Student: How does an antibody grip a site that mixes greasy side chains with positive charges and exposed loop backbone, each needing a different kind of partner?

The target is UniProt Q58428, possibly just one domain of it: SGGKDINYIEVNYEIKKGSLFPPGFVDCNENISYNDEVVLIKDDTFLGIGRALMSGFEMKKAKHGALVNIRNVKS

The starting antibody Fv is: VH: QITLKESGPTLVKPTQTLTLTCSFSGFSLTTKGMGVGWIRQPPGKALEWLALIDWDDDKVHTTSLKTRLTISKDTSKNQVVLTMTNMDPVDTATYYCARGESYVATYYFDYWGQGTTVTVSS VL: ELVLTQPPSVSAAPGQKVTISCSGSYANIIANYVSWYQQLPGTAPKLLIYENNKRPSGIPDRFSGSKSGTSATLGITGLQTGDEADYYCGTWDSWKRVYVFGGGTELTVL

Here is the predicted structure of the unmutated complex.
Amino acid sequence: SGGKDINYIEVNYEIKKGSLFPPGFVDCNENISYNDEVVLIKDDTFLGIGRALMSGFEMKKAKHGALVNIRNVKS
Amino acid sequence: QITLKESGPTLVKPTQTLTLTCSFSGFSLTTKGMGVGWIRQPPGKALEWLALIDWDDDKVHTTSLKTRLTISKDTSKNQVVLTMTNMDPVDTATYYCARGESYVATYYFDYWGQGTTVTVSS
Amino acid sequence: ELVLTQPPSVSAAPGQKVTISCSGSYANIIANYVSWYQQLPGTAPKLLIYENNKRPSGIPDRFSGSKSGTSATLGITGLQTGDEADYYCGTWDSWKRVYVFGGGTELTVL
Repeated sequence: SGGKDINYIEVNYEIKKGSLFPPGFVDCNENISYNDEVVLIKDDTFLGIGRALMSGFEMKKAKHGALVNIRNVKS
Repeated sequence: QITLKESGPTLVKPTQTLTLTCSFSGFSLTTKGMGVGWIRQPPGKALEWLALIDWDDDKVHTTSLKTRLTISKDTSKNQVVLTMTNMDPVDTATYYCARGESYVATYYFDYWGQGTTVTVSS
Repeated sequence: ELVLTQPPSVSAAPGQKVTISCSGSYANIIANYVSWYQQLPGTAPKLLIYENNKRPSGIPDRFSGSKSGTSATLGITGLQTGDEADYYCGTWDSWKRVYVFGGGTELTVL
């Protein structure tokens, strides 16, 4: 993971462009705000960049709907 | 066989509270991913989603009517109840209940009741 | 709050193809799955397409869905007079935690 000041989102799978849904979510910086640019990570490895569709606090509780619009995936 | 049916008054006076019941069969709100939602349609106008309650008792409501809407369920009776306070003639519409499915992703409404028409008359 | 914009009406002759667009007011439509509903005159809506492009059992393959950018599209080929109906798109708004329908499109088969 990045430091606590970074808008990180930890996932449990290798991402593709598209959407992050709740089953793939592990943890995040809860201070993320709607529409923030976020970095997606898995096992401390950078996977890509997305745009938050809700606050980080709400992401931790979400059961439905896309959490992040994944824009760029590391090749 | 999945079915849903709306019941309740068909005529309500302004300021009164409307209570609608959705009775369903062929599925249970104890099943993960299941929900029941309410949608209304004023005569000649578009569908407007109102609220949904899911298997985990999570409740969501349309933002503009949140303070007027209450949704609840009785899973032993296979019923969902919508209450809407302070009715006004603009709330005249056909009210539908529908099964929402969203275990993993986003909701979609795959089975609908026939609807019940509620008139709010001054 | 998310607004889903559809053309108010479309028309085409029997046997032809028509498309109906559904455009979102912000990025949420890109991220969440879109569904389409058919409402025949005097009846309740019926699910036509879910998860952008999937058909429930009983829906013929002449109905199709797609999503690209900020827009979703319902396609209907081999138009029949029985297809005259109102068509609605719908999707979840993750930000506001609400479901949203589009304004609807009246299809006329001439």

Tutor: We can compare changes against the template, the best design so far. Every structure and effect on binding here is a computational judgement of a modelled interface, not a measurement. Antibody residues are marked heavy or light and numbered sequentially along each chain.

Student: Light W95, in CDR-L3, rests against target Y34. Is the light W95F variant a stronger binder?

Tutor: No, it is predicted to bind about as well, so the template stays. Phenylalanine still meets target Y34, suggesting that a single ring suffices.

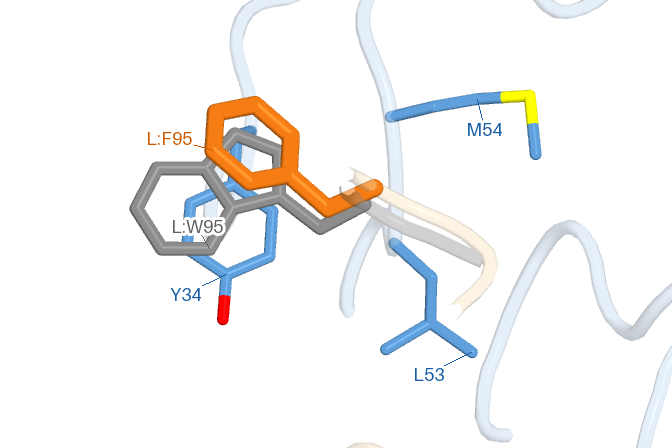
Light W95F beside target Y34, L53 and M54, with the old side chain gray, the new one orange and target residues blue. Each close-up shows one of several predicted models, with close polar atoms joined by dashes; the text counts only contacts that most of the models share.

Student: Does light W95M, at that same contact, bind less well than the template?

Tutor: Yes, less well, by prediction. Methionine reaches target Y34, and contacts appear elsewhere, but a flexible chain probably replaces a flat ring poorly.

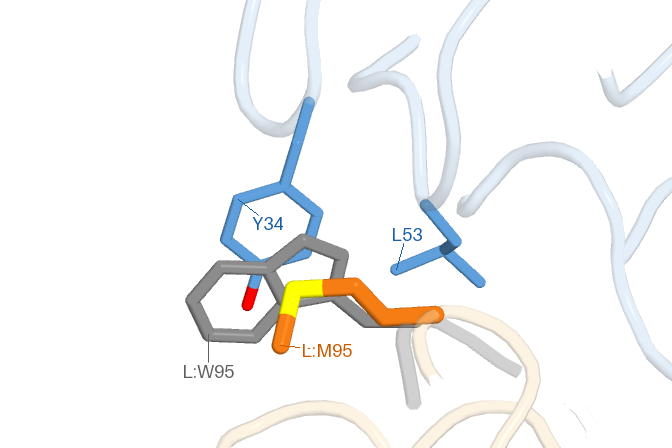
Light W95M with target Y34 and L53.

Student: What's the likely effect of facing target Y34 with light W95L?

Tutor: Likely a loss in binding. Leucine touches the tyrosine, but heavy A105 loses its backbone hydrogen bond to target G65. Being hydrophobic seems insufficient here.

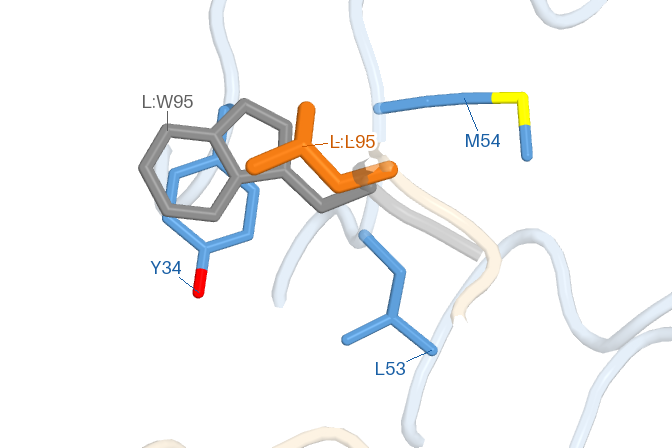
Light W95L with target Y34, L53 and M54.

Student: Is binding gained or reduced with light W95Y?

Tutor: Slightly gained in the prediction, making this the template. Tyrosine keeps the target Y34 contact, and light N32 settles against target G65. The series suggests a preference for aromatic rings, though tyrosine's small edge has no clear explanation.

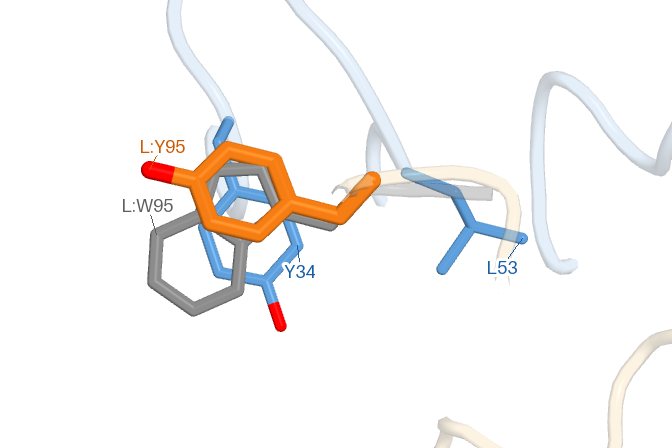
Light W95Y with target Y34 and L53.

Student: Heavy S102, in CDR-H3, only grazes target H64 in this template. Does heavy S102N make the antibody stick better?

Tutor: No, predicted binding stays roughly where it was, and serine remains. Asparagine finds no lasting partner. Light N28 picks up target R51, L53 and R71 while light N32 leaves target G65, with no evident net benefit.

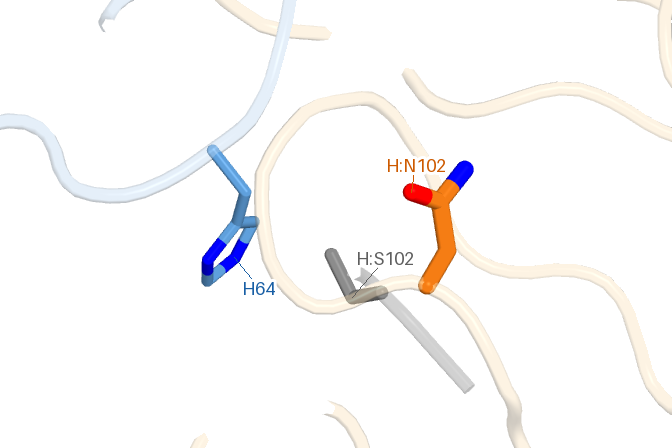
Heavy S102N with target H64.

Student: Light Y26, in CDR-L1, has no consistent contact with the target. Is light Y26F a stronger binder?

Tutor: Yes, it is predicted to be stronger and becomes the template. Phenylalanine has no regular partner either, so the contacts don't explain why removing the hydroxyl helps.

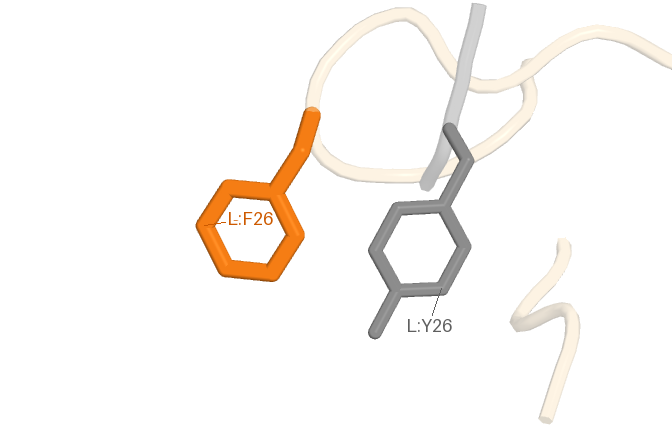
Light Y26F, with the old binder laid onto the new pose and no target residue near enough to draw.

Student: Heavy A105, in CDR-H3, bonds backbone to backbone with target G65, and light Y95 lies against target Y34. Does heavy A105W + light Y95T bind less well than the template?

Tutor: Yes, far less well in the model. Tryptophan keeps the backbone bond and meets target F21, while light Y33 loses that ring. Threonine touches target Y34 and hydrogen-bonds to the target L53 backbone. Crowding at heavy 105 or losing the ring at light 95 could be responsible; this round cannot separate them.

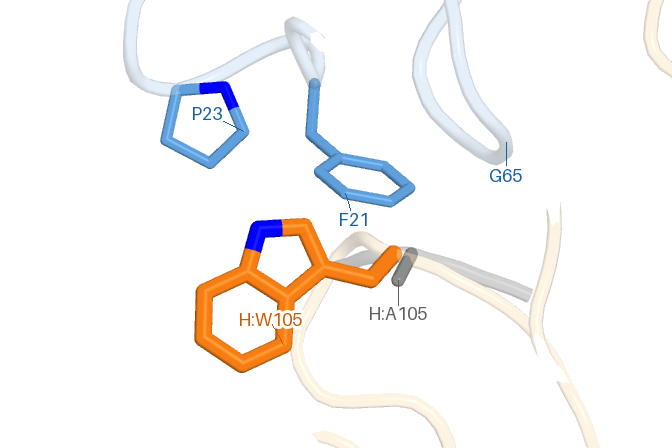
Heavy A105W with target F21, P23 and G65.

Student: Light I30 has no stable target contact, while light S94 hydrogen-bonds to the target A66 backbone. What's the likely effect of light I30Q + S94E?

Tutor: Likely a large loss in binding. The antibody cannot be placed reliably, so there are no new contacts to read. A long, charged glutamate may not fit where serine meets the backbone, but neither change is tested alone.

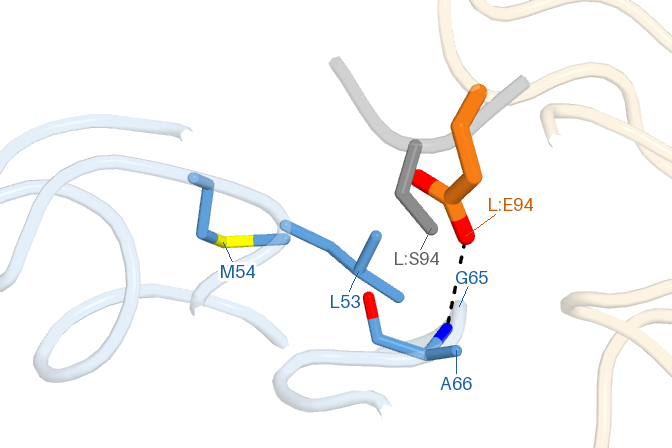
Light S94E with target L53, M54, G65 and A66.

Student: Neither heavy V60, in CDR-H2, nor light I30 holds on to the target. Is binding gained or reduced with heavy V60Y + light I30E?

Tutor: Gained, by prediction, and both enter the template. The tyrosine lies against target H64, and the glutamate forms a salt bridge with target R71. Heavy D54 also hydrogen-bonds to target H64, and light F26 now reaches target Y34 and R51. Longer reach and complementary charge may each contribute.

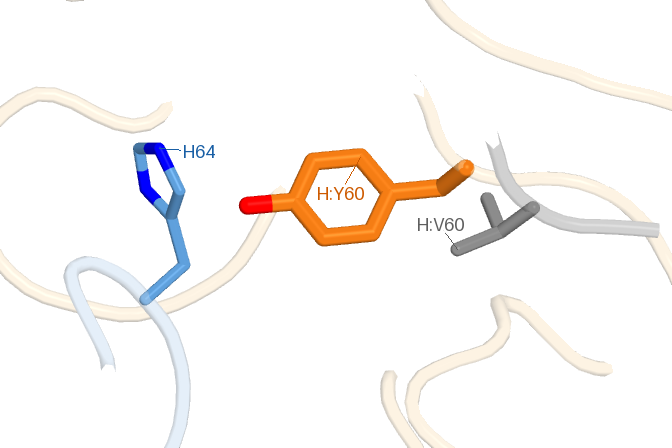
Heavy V60Y with target H64.

Student: Heavy T106 brushes target F21 and G65, and the light A31 backbone hydrogen-bonds to target S19. Does heavy T106Y + light A31Y make the antibody stick better?

Tutor: No, it makes predicted binding far worse, leaving no trustworthy pose. Perhaps one or both rings are too bulky so close to the target's loops.

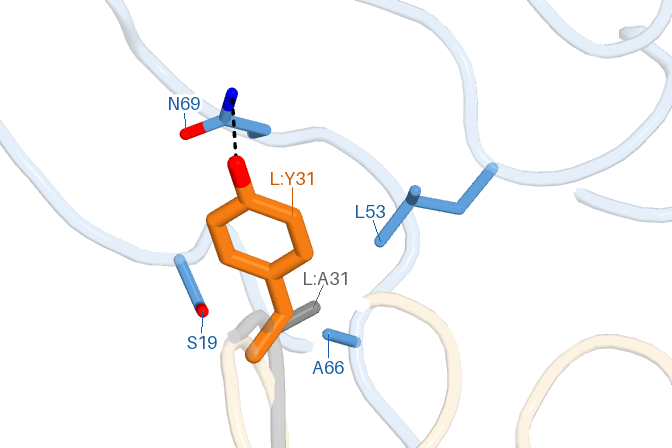
Light A31Y with target S19, L53, A66 and N69.

Student: In the template, heavy S102 now hydrogen-bonds to target H64, and light A31 has its bond to target S19. Is heavy S102D + light A31S a stronger binder?

Tutor: Yes, stronger as modelled, and it becomes the template. Aspartate keeps the hydrogen bond and sits against target H64, as light W92 now does too. Serine retains the backbone bond, touches target L53 and hydrogen-bonds to target N69. Compact polar groups seem to add contacts without crowding, though the credit belongs to the pair.

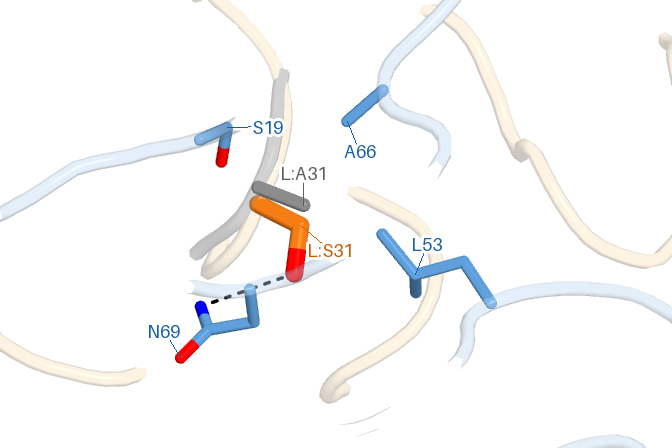
Light A31S with target S19, L53, A66 and N69.

Student: Heavy D58, in CDR-H2, lies along target K63 and forms a salt bridge with it. Does heavy D58L bind less well than the template?

Tutor: No, just as well by prediction, and aspartate stays. Leucine still touches the lysine, but that salt bridge and the one from heavy D56 disappear. New contacts from heavy A105 to target P22 and H64 may compensate, or the bridges may be worth little in competition with water.

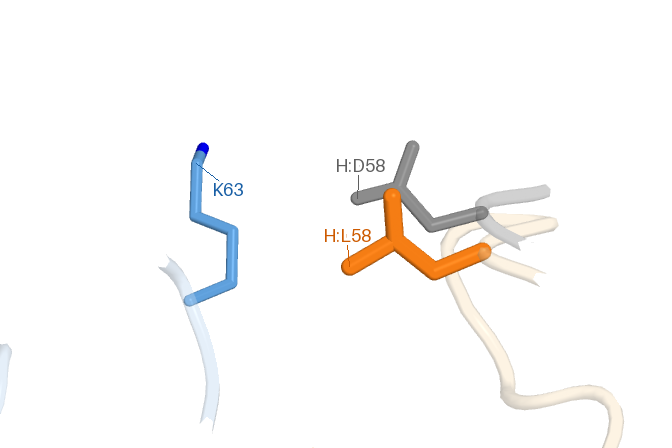
Heavy D58L with target K63.

Student: Heavy A105 sits against target F21 while bonding to the target G65 backbone. What's the likely effect of heavy A105D?

Tutor: Likely a loss in binding. Both contacts survive, but light W92 leaves target H64 and G65. A carboxylate beside a phenyl ring probably pays for shedding water without gaining a charged partner.

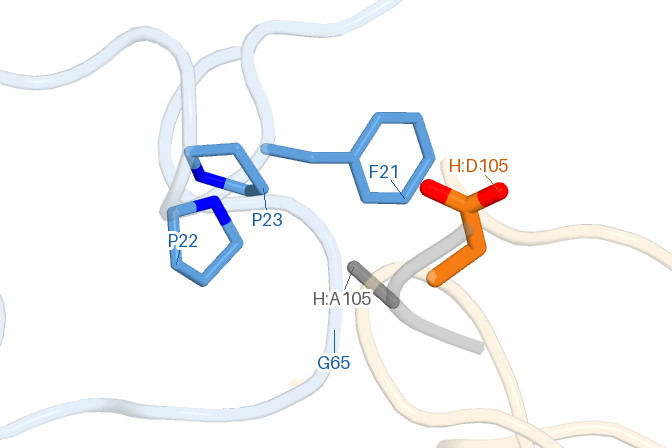
Heavy A105D with target F21, P22, P23 and G65.

Student: Heavy D54 hydrogen-bonds to target H64, and light F26 now nestles among target Y34, R51, A52, L53 and N69. Is binding gained or reduced with heavy D54K + light F26D?

Tutor: Greatly reduced in the prediction, with no dependable pose. Lysine brings positive charge toward target K63 and H64, while aspartate removes a well-seated ring. Either could explain the loss.

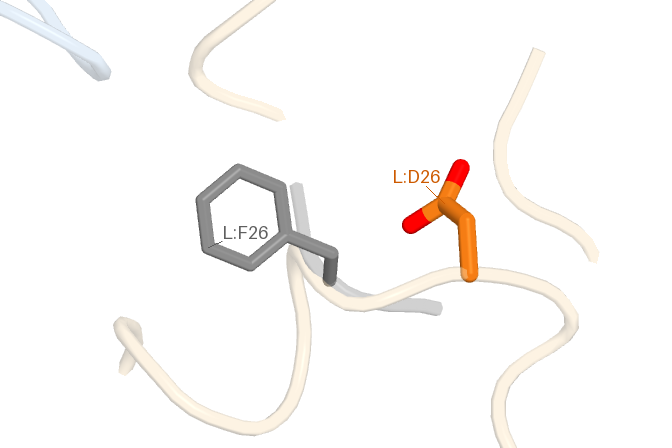
Light F26D, with the old binder laid onto the new pose and no target residue near enough to draw.

Student: Which design comes out best?

Tutor: The one carrying heavy V60Y + S102D and light Y26F + I30E + A31S + W95Y. It is predicted to bind far better than the start, with a confidently modelled interface.

Its sequence is: VH: QITLKESGPTLVKPTQTLTLTCSFSGFSLTTKGMGVGWIRQPPGKALEWLALIDWDDDKYHTTSLKTRLTISKDTSKNQVVLTMTNMDPVDTATYYCARGEDYVATYYFDYWGQGTTVTVSS VL: ELVLTQPPSVSAAPGQKVTISCSGSFANIESNYVSWYQQLPGTAPKLLIYENNKRPSGIPDRFSGSKSGTSATLGITGLQTGDEADYYCGTWDSYKRVYVFGGGTELTVL

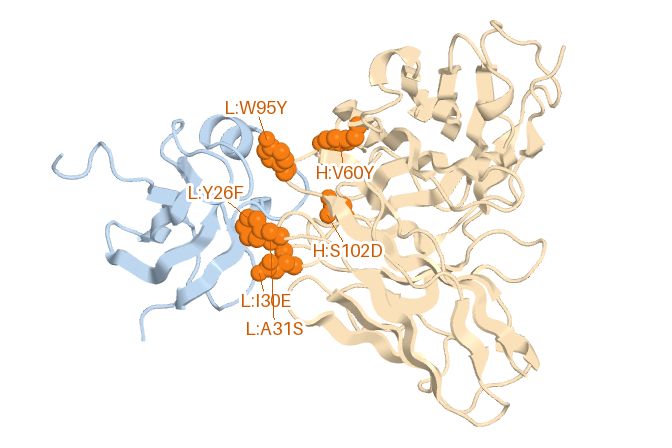
The whole final complex, with the target pale blue, the binder pale orange and side chains that differ from the start as orange spheres.

Student: What does this target want from a binder?

Tutor: The predictions favor surrounding target H64 with hydrogen-bonding groups and rings: heavy D54, W55, Y60, D102 and Y107, plus light W92. Heavy D56 and D58 pair with target K63, although leucine serves about as well at heavy 58. Light E30 is retained, but its salt bridge is absent from the final model.

Near target Y34, they favor aromatics, with phenylalanine at light 26 and, narrowly, tyrosine at light 95. Along the target's loops, they favor compact residues that hydrogen-bond through backbone or side chain: heavy A105 and light S31, N32 and S94, with light Y33 covering target F21.

They disfavor nonaromatic replacements at light 95 and aspartate at heavy 105. On the weaker evidence of paired changes, they also caution against bulk at heavy 105, heavy 106 or light 31, acids at light 26 or 94, and positive charge at heavy 54.